# Designing a nanobody against a Halohasta universal stress protein

The target is a nucleotide-binding universal stress protein of the UspA family, from Halohasta.

Target sequence: MVVLAAISDADTDEQILAEAVKLADAFDDELHVVHVRSYDSLSDTEQDATDKTVKQQTKAIAAAAVEDVDRSVVPVGLIGQPAAEILEYAEEIDTRYLVIGGQKRSPVGKALFGSTTQKVLLGAERPVVTVMG

Starting nanobody, numbered sequentially: DVQLQESGGGLVQAGGSLRLSCAASGSLSDFTITGWWRQAPGKEREFVARIYDGDIPDLADSVKGRFTISIDSAENTLALQMNRLKPEDTAVYYCFAWDRRRYWGQGTQVTVSS

A model of the two together, with the target as the first chain:
Amino acid sequence: MVVLAAISDADTDEQILAEAVKLADAFDDELHVVHVRSYDSLSDTEQDATDKTVKQQTKAIAAAAVEDVDRSVVPVGLIGQPAAEILEYAEEIDTRYLVIGGQKRSPVGKALFGSTTQKVLLGAERPVVTVMG
Amino acid sequence: DVQLQESGGGLVQAGGSLRLSCAASGSLSDFTITGWWRQAPGKEREFVARIYDGDIPDLADSVKGRFTISIDSAENTLALQMNRLKPEDTAVYYCFAWDRRRYWGQGTQVTVSS
């Protein structure tokens, strides 16, 4: 089985990866790290590029994030609606745990998760581990 | 749409070898997952071997040490080298590719006789 970590090319990625490594090591699972770029986030130059090229650039972001991780990792780059792409990939590889980022409660208790995390939680068929930053 | 075409199936005696090939209408490097699945009579289709993003192979426990999966970029083919074949390996073998959708080949019969 596979532990799948979803990263956002952000400072919190280190915490997400640290927990995903612990889980993958504990179960002797493969570790996959996915980054997703939405079509809305692509530059004009990237929108002119082929999907293959953008996927490889997106994979390079995931690969850079795991550069210092001391184990084998499968970096994955996807293009599309982030929650949908994460969930579709998670089902295809028979994911044991999907590891994603979360947010601490604000002082007024209003914002808990970003839109991608919220959609992943609502749509997941697999156990989800939320790493609070 | 992607089209996948298997070749190399046939009849072989136990202990023998076969090499399966899969040609794709698009570049195999475009797929996040490429691989081989098989279906024996009266059973569900089961995983045999796959390559993640043209790079990292994963094999079912039942075939580890006997089967090898590879991509030939120059020929744009996915290959399955099957060694030390057993009667239990008898099945229709399907080429598989995934990029948001699942794509299947038509299948090639592998029969291993004692």

All structures and binding effects here are computed estimates that experiments would have to confirm.

## CDR2 and the target's strands

Problem: Is the R50M, Y52I mutant a predicted improvement over the baseline, the best design so far?

Solution: No, it's a step backward. In the starting binder's CDR2, Y52 rests against target H32 and V74, while R50 only grazes target E92. The mutant yields no reliable pose, so the effect of either hydrophobic replacement is unclear.

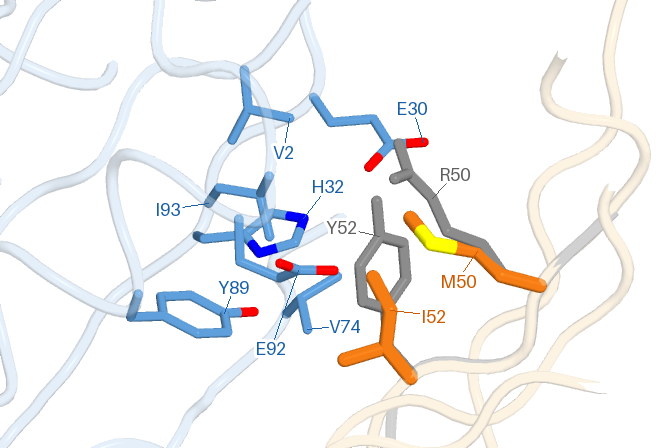
Y52I and R50M overlaid on the baseline pose near target E30, H32, V74 and E92, with old side chains gray, new ones orange and target residues blue. These views use one predicted model apiece and draw its polar contacts as dashes; some don't hold up in repeat predictions, and the text doesn't count them.

Problem: Do Y52N and D58N strengthen or weaken the modelled complex?

Solution: They strengthen it, and both enter the baseline. Binder D58 sits near the like-charged target E30, whereas neutral N58 hydrogen-bonds to it, and binder R50 gains a salt bridge there too. N52 gives up target H32, keeps V74 and hydrogen-bonds to Y89, though binder I56 loses its hold on V74. Relief of charge repulsion plausibly helps, but the swaps share the credit.

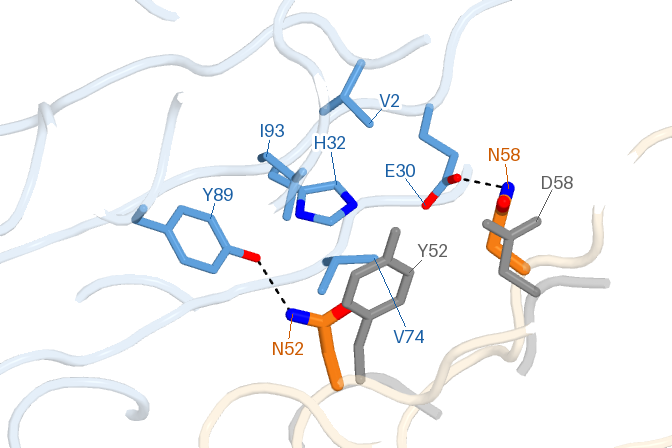
Y52N and D58N beside target E30, H32, V74 and Y89.

## The loops along the target's helices

Problem: Any predicted binding penalty from T32Y, R50Y and F96N?

Solution: Yes, a large one. In CDR1, binder T32 hydrogen-bonds to target K55 and nestles against L78 and Y89, where tyrosine may be too bulky. R50Y removes the charge paired with target E30, while CDR3's F96 only brushes target E92. Without a dependable pose, the cause stays open.

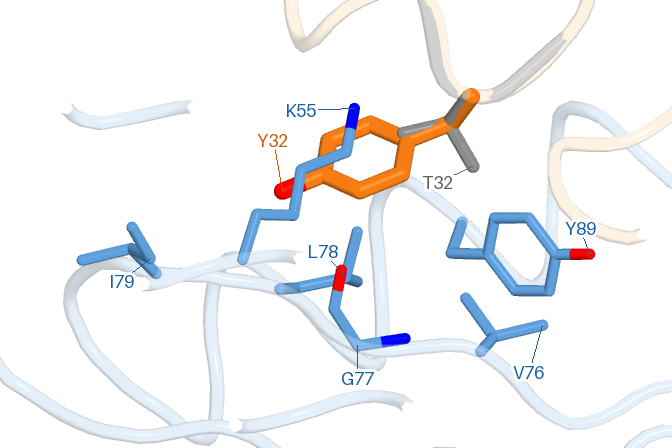
T32Y overlaid on the baseline pose near target K55, L78 and Y89.

Problem: Is the F31Y, R102E mutant expected to bind less well than the baseline?

Solution: Yes, much weaker binding is predicted, and no convincing pose emerges. Binder F31 has no lasting target contact, but CDR3's R102 forms a salt bridge with target E92. Putting one acid opposite another is the likelier culprit.

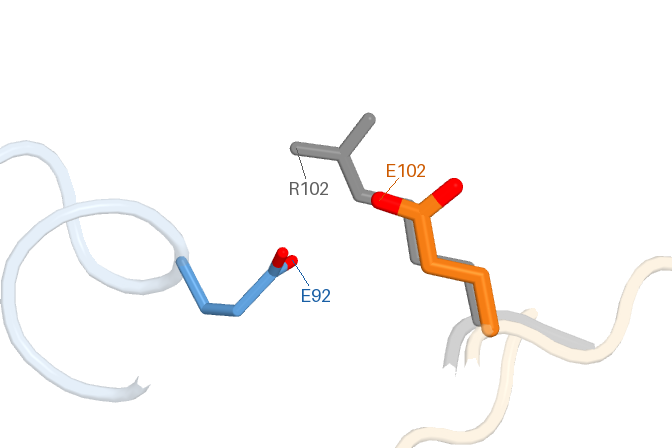
R102E overlaid on the baseline pose beside target E92.

Problem: Is the D53H, R100I, R102K mutant a predicted improvement?

Solution: No, it's a long step backward. Binder D53 pairs with target K59 and R102 with target E92. Binder R100 bridges to target E85 and hydrogen-bonds to Y39 and the I79 backbone. Lysine conserves one charge, but three ion pairs are altered at once, and the unresolved pose cannot show which matters.

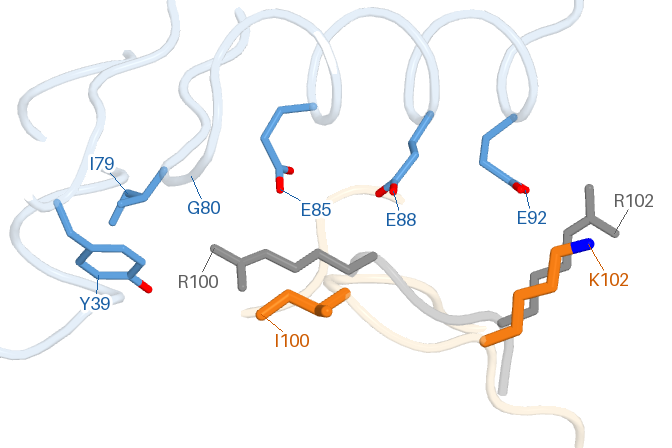
R100I and R102K overlaid on the baseline pose near target Y39, I79, E85 and E92.

Problem: Do R50N and W98Y strengthen or weaken the modelled complex?

Solution: They weaken it greatly, leaving no trustworthy pose. Binder W98 in CDR3 lies across target E88, Y89 and E92, a helical surface that tyrosine's smaller ring may cover less well. Asparagine also cannot reproduce the salt bridge from binder R50 to target E30.

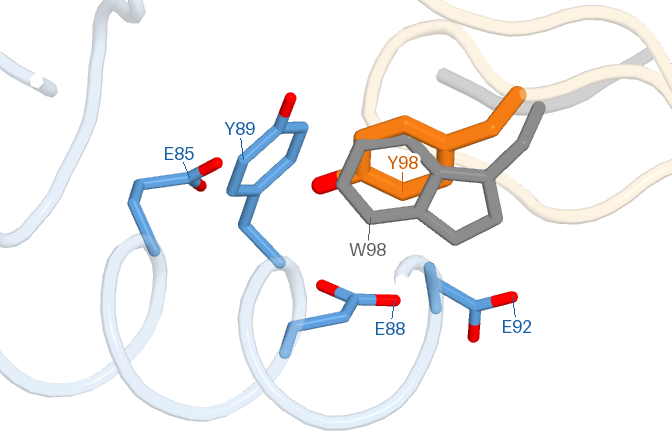
W98Y beside target E88, Y89 and E92.

Problem: Any predicted binding penalty from D55P and R100G?

Solution: Yes, a heavy one, and the pose is uncertain. The swaps remove salt bridges from binder D55 to target K59 and from binder R100 to target E85. Proline also constrains the CDR2 backbone while glycine loosens CDR3, so loop shape may matter alongside charge.

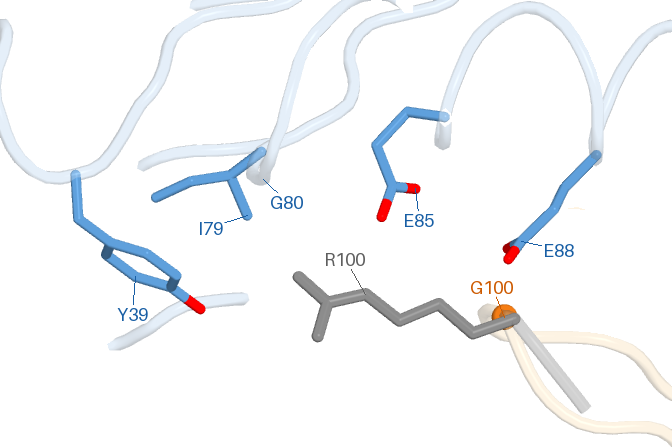
R100G near target Y39, I79 and E85.

## Polar contacts around target E30, K52 and K59

Problem: Is the S27R, N58E mutant expected to bind less well?

Solution: Yes, far weaker binding is predicted, with no credible pose. Binder S27 in CDR1 just skims target K52, and N58 hydrogen-bonds to target E30. Each swap puts like charges near one another, so repulsion is a reasonable inference.

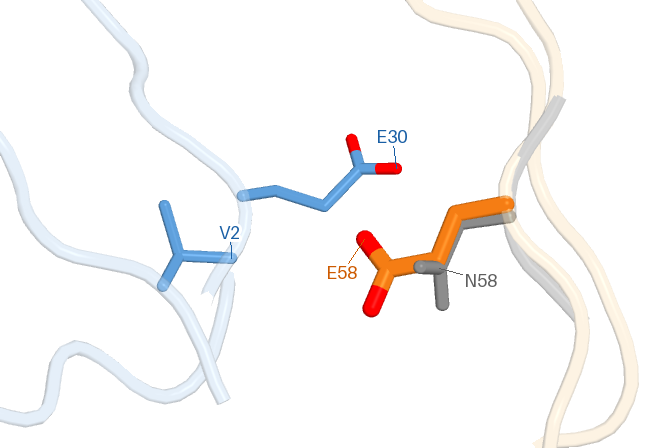
N58E beside target V2 and E30.

Problem: Is the S27T, F31I, F96Q mutant a predicted improvement?

Solution: No, it's a major step backward, with no settled pose. Binder S27 and F96 scarcely reach target K52 and E92, respectively, and F31 makes no consistent contact. Contacts don't explain this result, though the phenylalanines might support the binder's own loops.

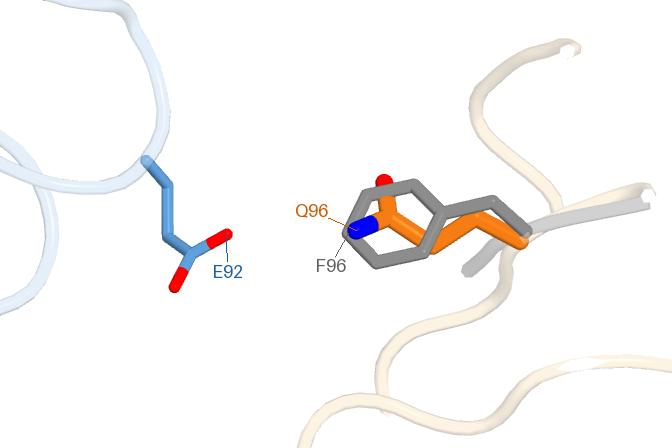
F96Q overlaid on the baseline pose near target E92.

Problem: Do D55E and N58H strengthen or weaken the modelled complex?

Solution: They strengthen it, and both join the baseline. Binder E55 keeps the salt bridge to target K59 and, being longer, also touches target V74. H58 hydrogen-bonds to target E30 as asparagine does. The added reach may help, even though binder T32 loses its hydrogen bond to target K55 and D53 its bridge to target K59.

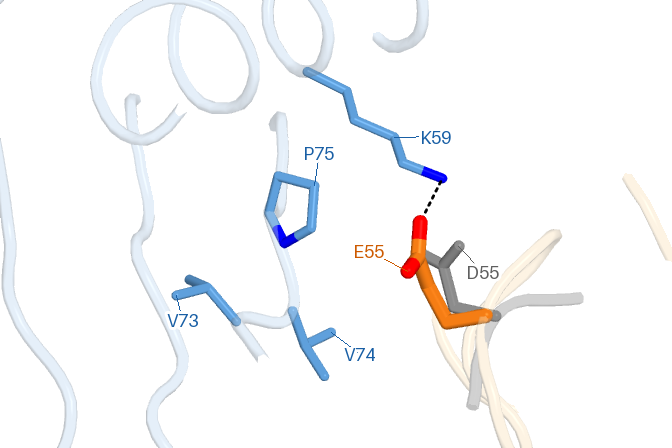
D55E beside target K59, V73, V74 and P75.

Problem: Any predicted binding penalty from S29F and H58N?

Solution: Yes, a penalty. Binder S29 hydrogen-bonds to target K52, which a phenylalanine side chain cannot do, and F29 finds no stable contact. N58 preserves the bond to target E30, while binder D53 regains target K59 and I56 regains V74. That makes S29F the likelier cause.

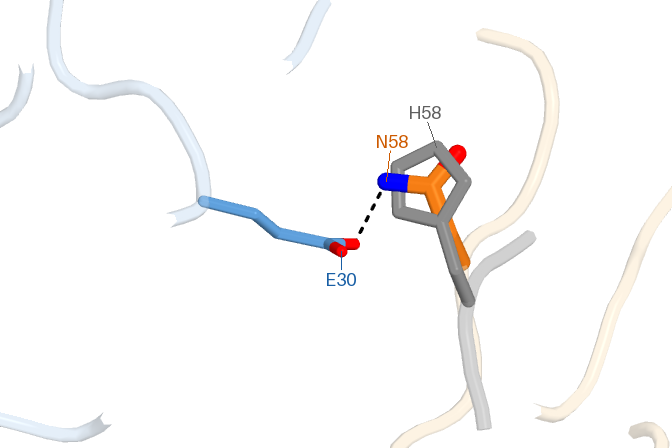
H58N beside target E30.

Problem: Is the D30R, R102K mutant expected to bind less well?

Solution: Yes, weaker binding is predicted. Binder R30 keeps a backbone hydrogen bond to target K55 but loses D30's salt bridge to target K52. K102 still pairs with target E92, which points to the CDR1 charge reversal. Added contacts from binder S29 to target K52 and from T32 to target K55 evidently don't compensate.

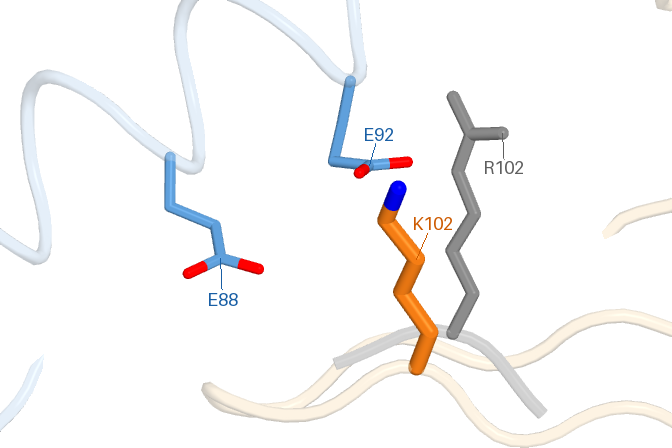
R102K beside target E88 and E92.

## CDR2 and CDR3 together

Problem: Is the P57A, H58N, R100G mutant a predicted improvement?

Solution: Yes, an improvement, and all three swaps enter the baseline. Binder position 57 has no regular target contact before or after, and N58 keeps the bond to target E30. G100 gives up the salt bridge to target E85 and only grazes E88.

Binder D53 recovers its bridge to target K59, and I56 its contact with V74. At target K55, binder D99 trades a salt bridge for a backbone hydrogen bond, and D30 loses its backbone bond. The loops may settle more comfortably, but no single swap can be credited. R100 is dispensable here, which casts suspicion on D55P in the earlier R100G mutant.

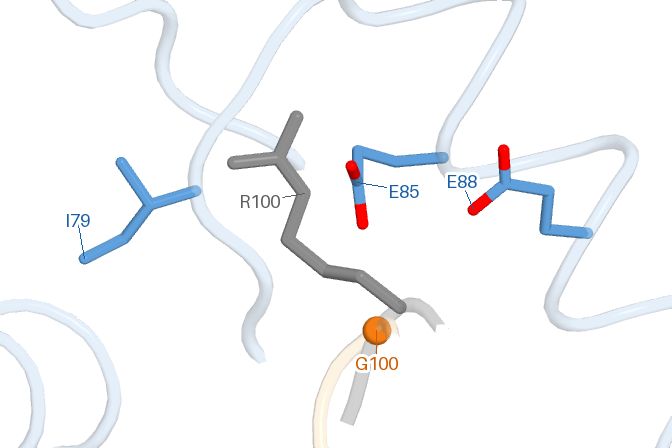
R100G near target I79, E85 and E88.

Problem: Do N52Y and N58Y strengthen or weaken the modelled complex?

Solution: They weaken it sharply. Binder Y52 touches target H32 and V74 and hydrogen-bonds to E30, but loses asparagine's bond to Y89. Y58 leans on target E30 and V74 without a hydrogen bond. Elsewhere, binder R50 loses target I93, W98 loses L78, and D99 its backbone bond to K55. Two large rings may shift the binder out of register.

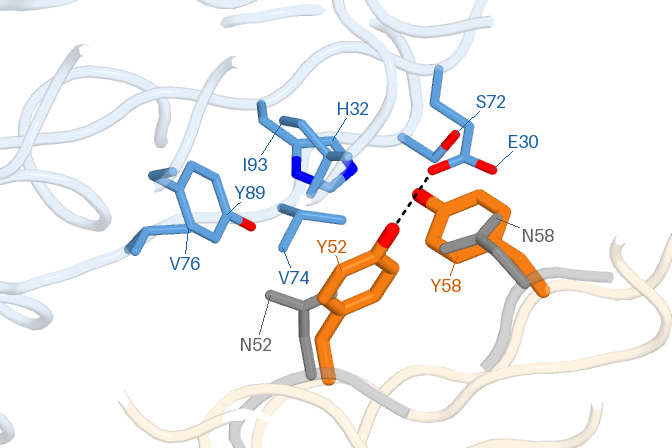
N52Y and N58Y beside target E30, H32, V74 and Y89.

Problem: Any predicted binding penalty from R50T and F96L?

Solution: Yes, a severe one, with no reliable pose. Binder R50 bridges to target E30 and lies against I93, and short, neutral threonine is unlikely to replace either contact. F96 hardly meets target E92, though its swap could disturb the binder itself.

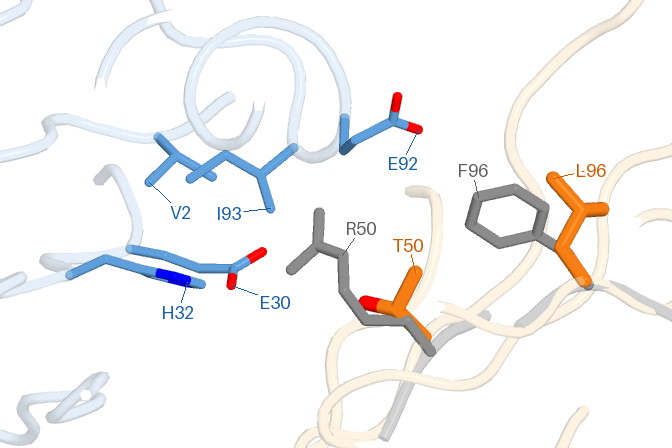
R50T and F96L overlaid on the baseline pose near target E30, E92 and I93.

## What this target wants

The best design carries Y52N, D55E, P57A, D58N and R100G. It is predicted to bind far better than the start, with moderate confidence in the modelled interface.

Final nanobody: DVQLQESGGGLVQAGGSLRLSCAASGSLSDFTITGWWRQAPGKEREFVARINDGEIANLADSVKGRFTISIDSAENTLALQMNRLKPEDTAVYYCFAWDGRRYWGQGTQVTVSS

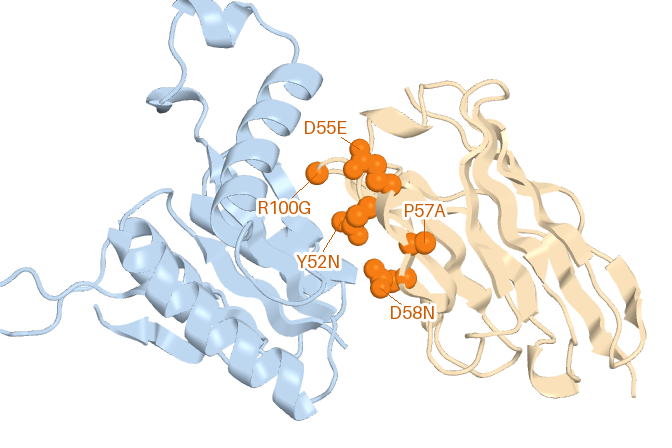
The final complex, with the target pale blue, the binder pale orange and side chains that differ from the start as orange spheres.

The predictions favor matching the target's charges. Binder R50 and a basic residue at 102 meet target E30 and E92. Acids at binder 30, 53 and 55 face target K52 and K59, with binder S29 adding a hydrogen bond to K52.

They also favor asparagine at binder 52, bonding to target Y89, and asparagine or histidine at 58, bonding to target E30. Binder T32, I33 and W98 pack around target Y89, while I56 covers target V74. Binder position 100 can do without a side chain.

The predictions disfavor an acid at binder 58 or 102, arginine at 30, phenylalanine at 29, proline at 55, and paired tyrosines at 52 and 58. Every mutant replacing binder R50, F31 or F96 also fares worse. Since swaps always come in combination, each of these preferences remains an inference.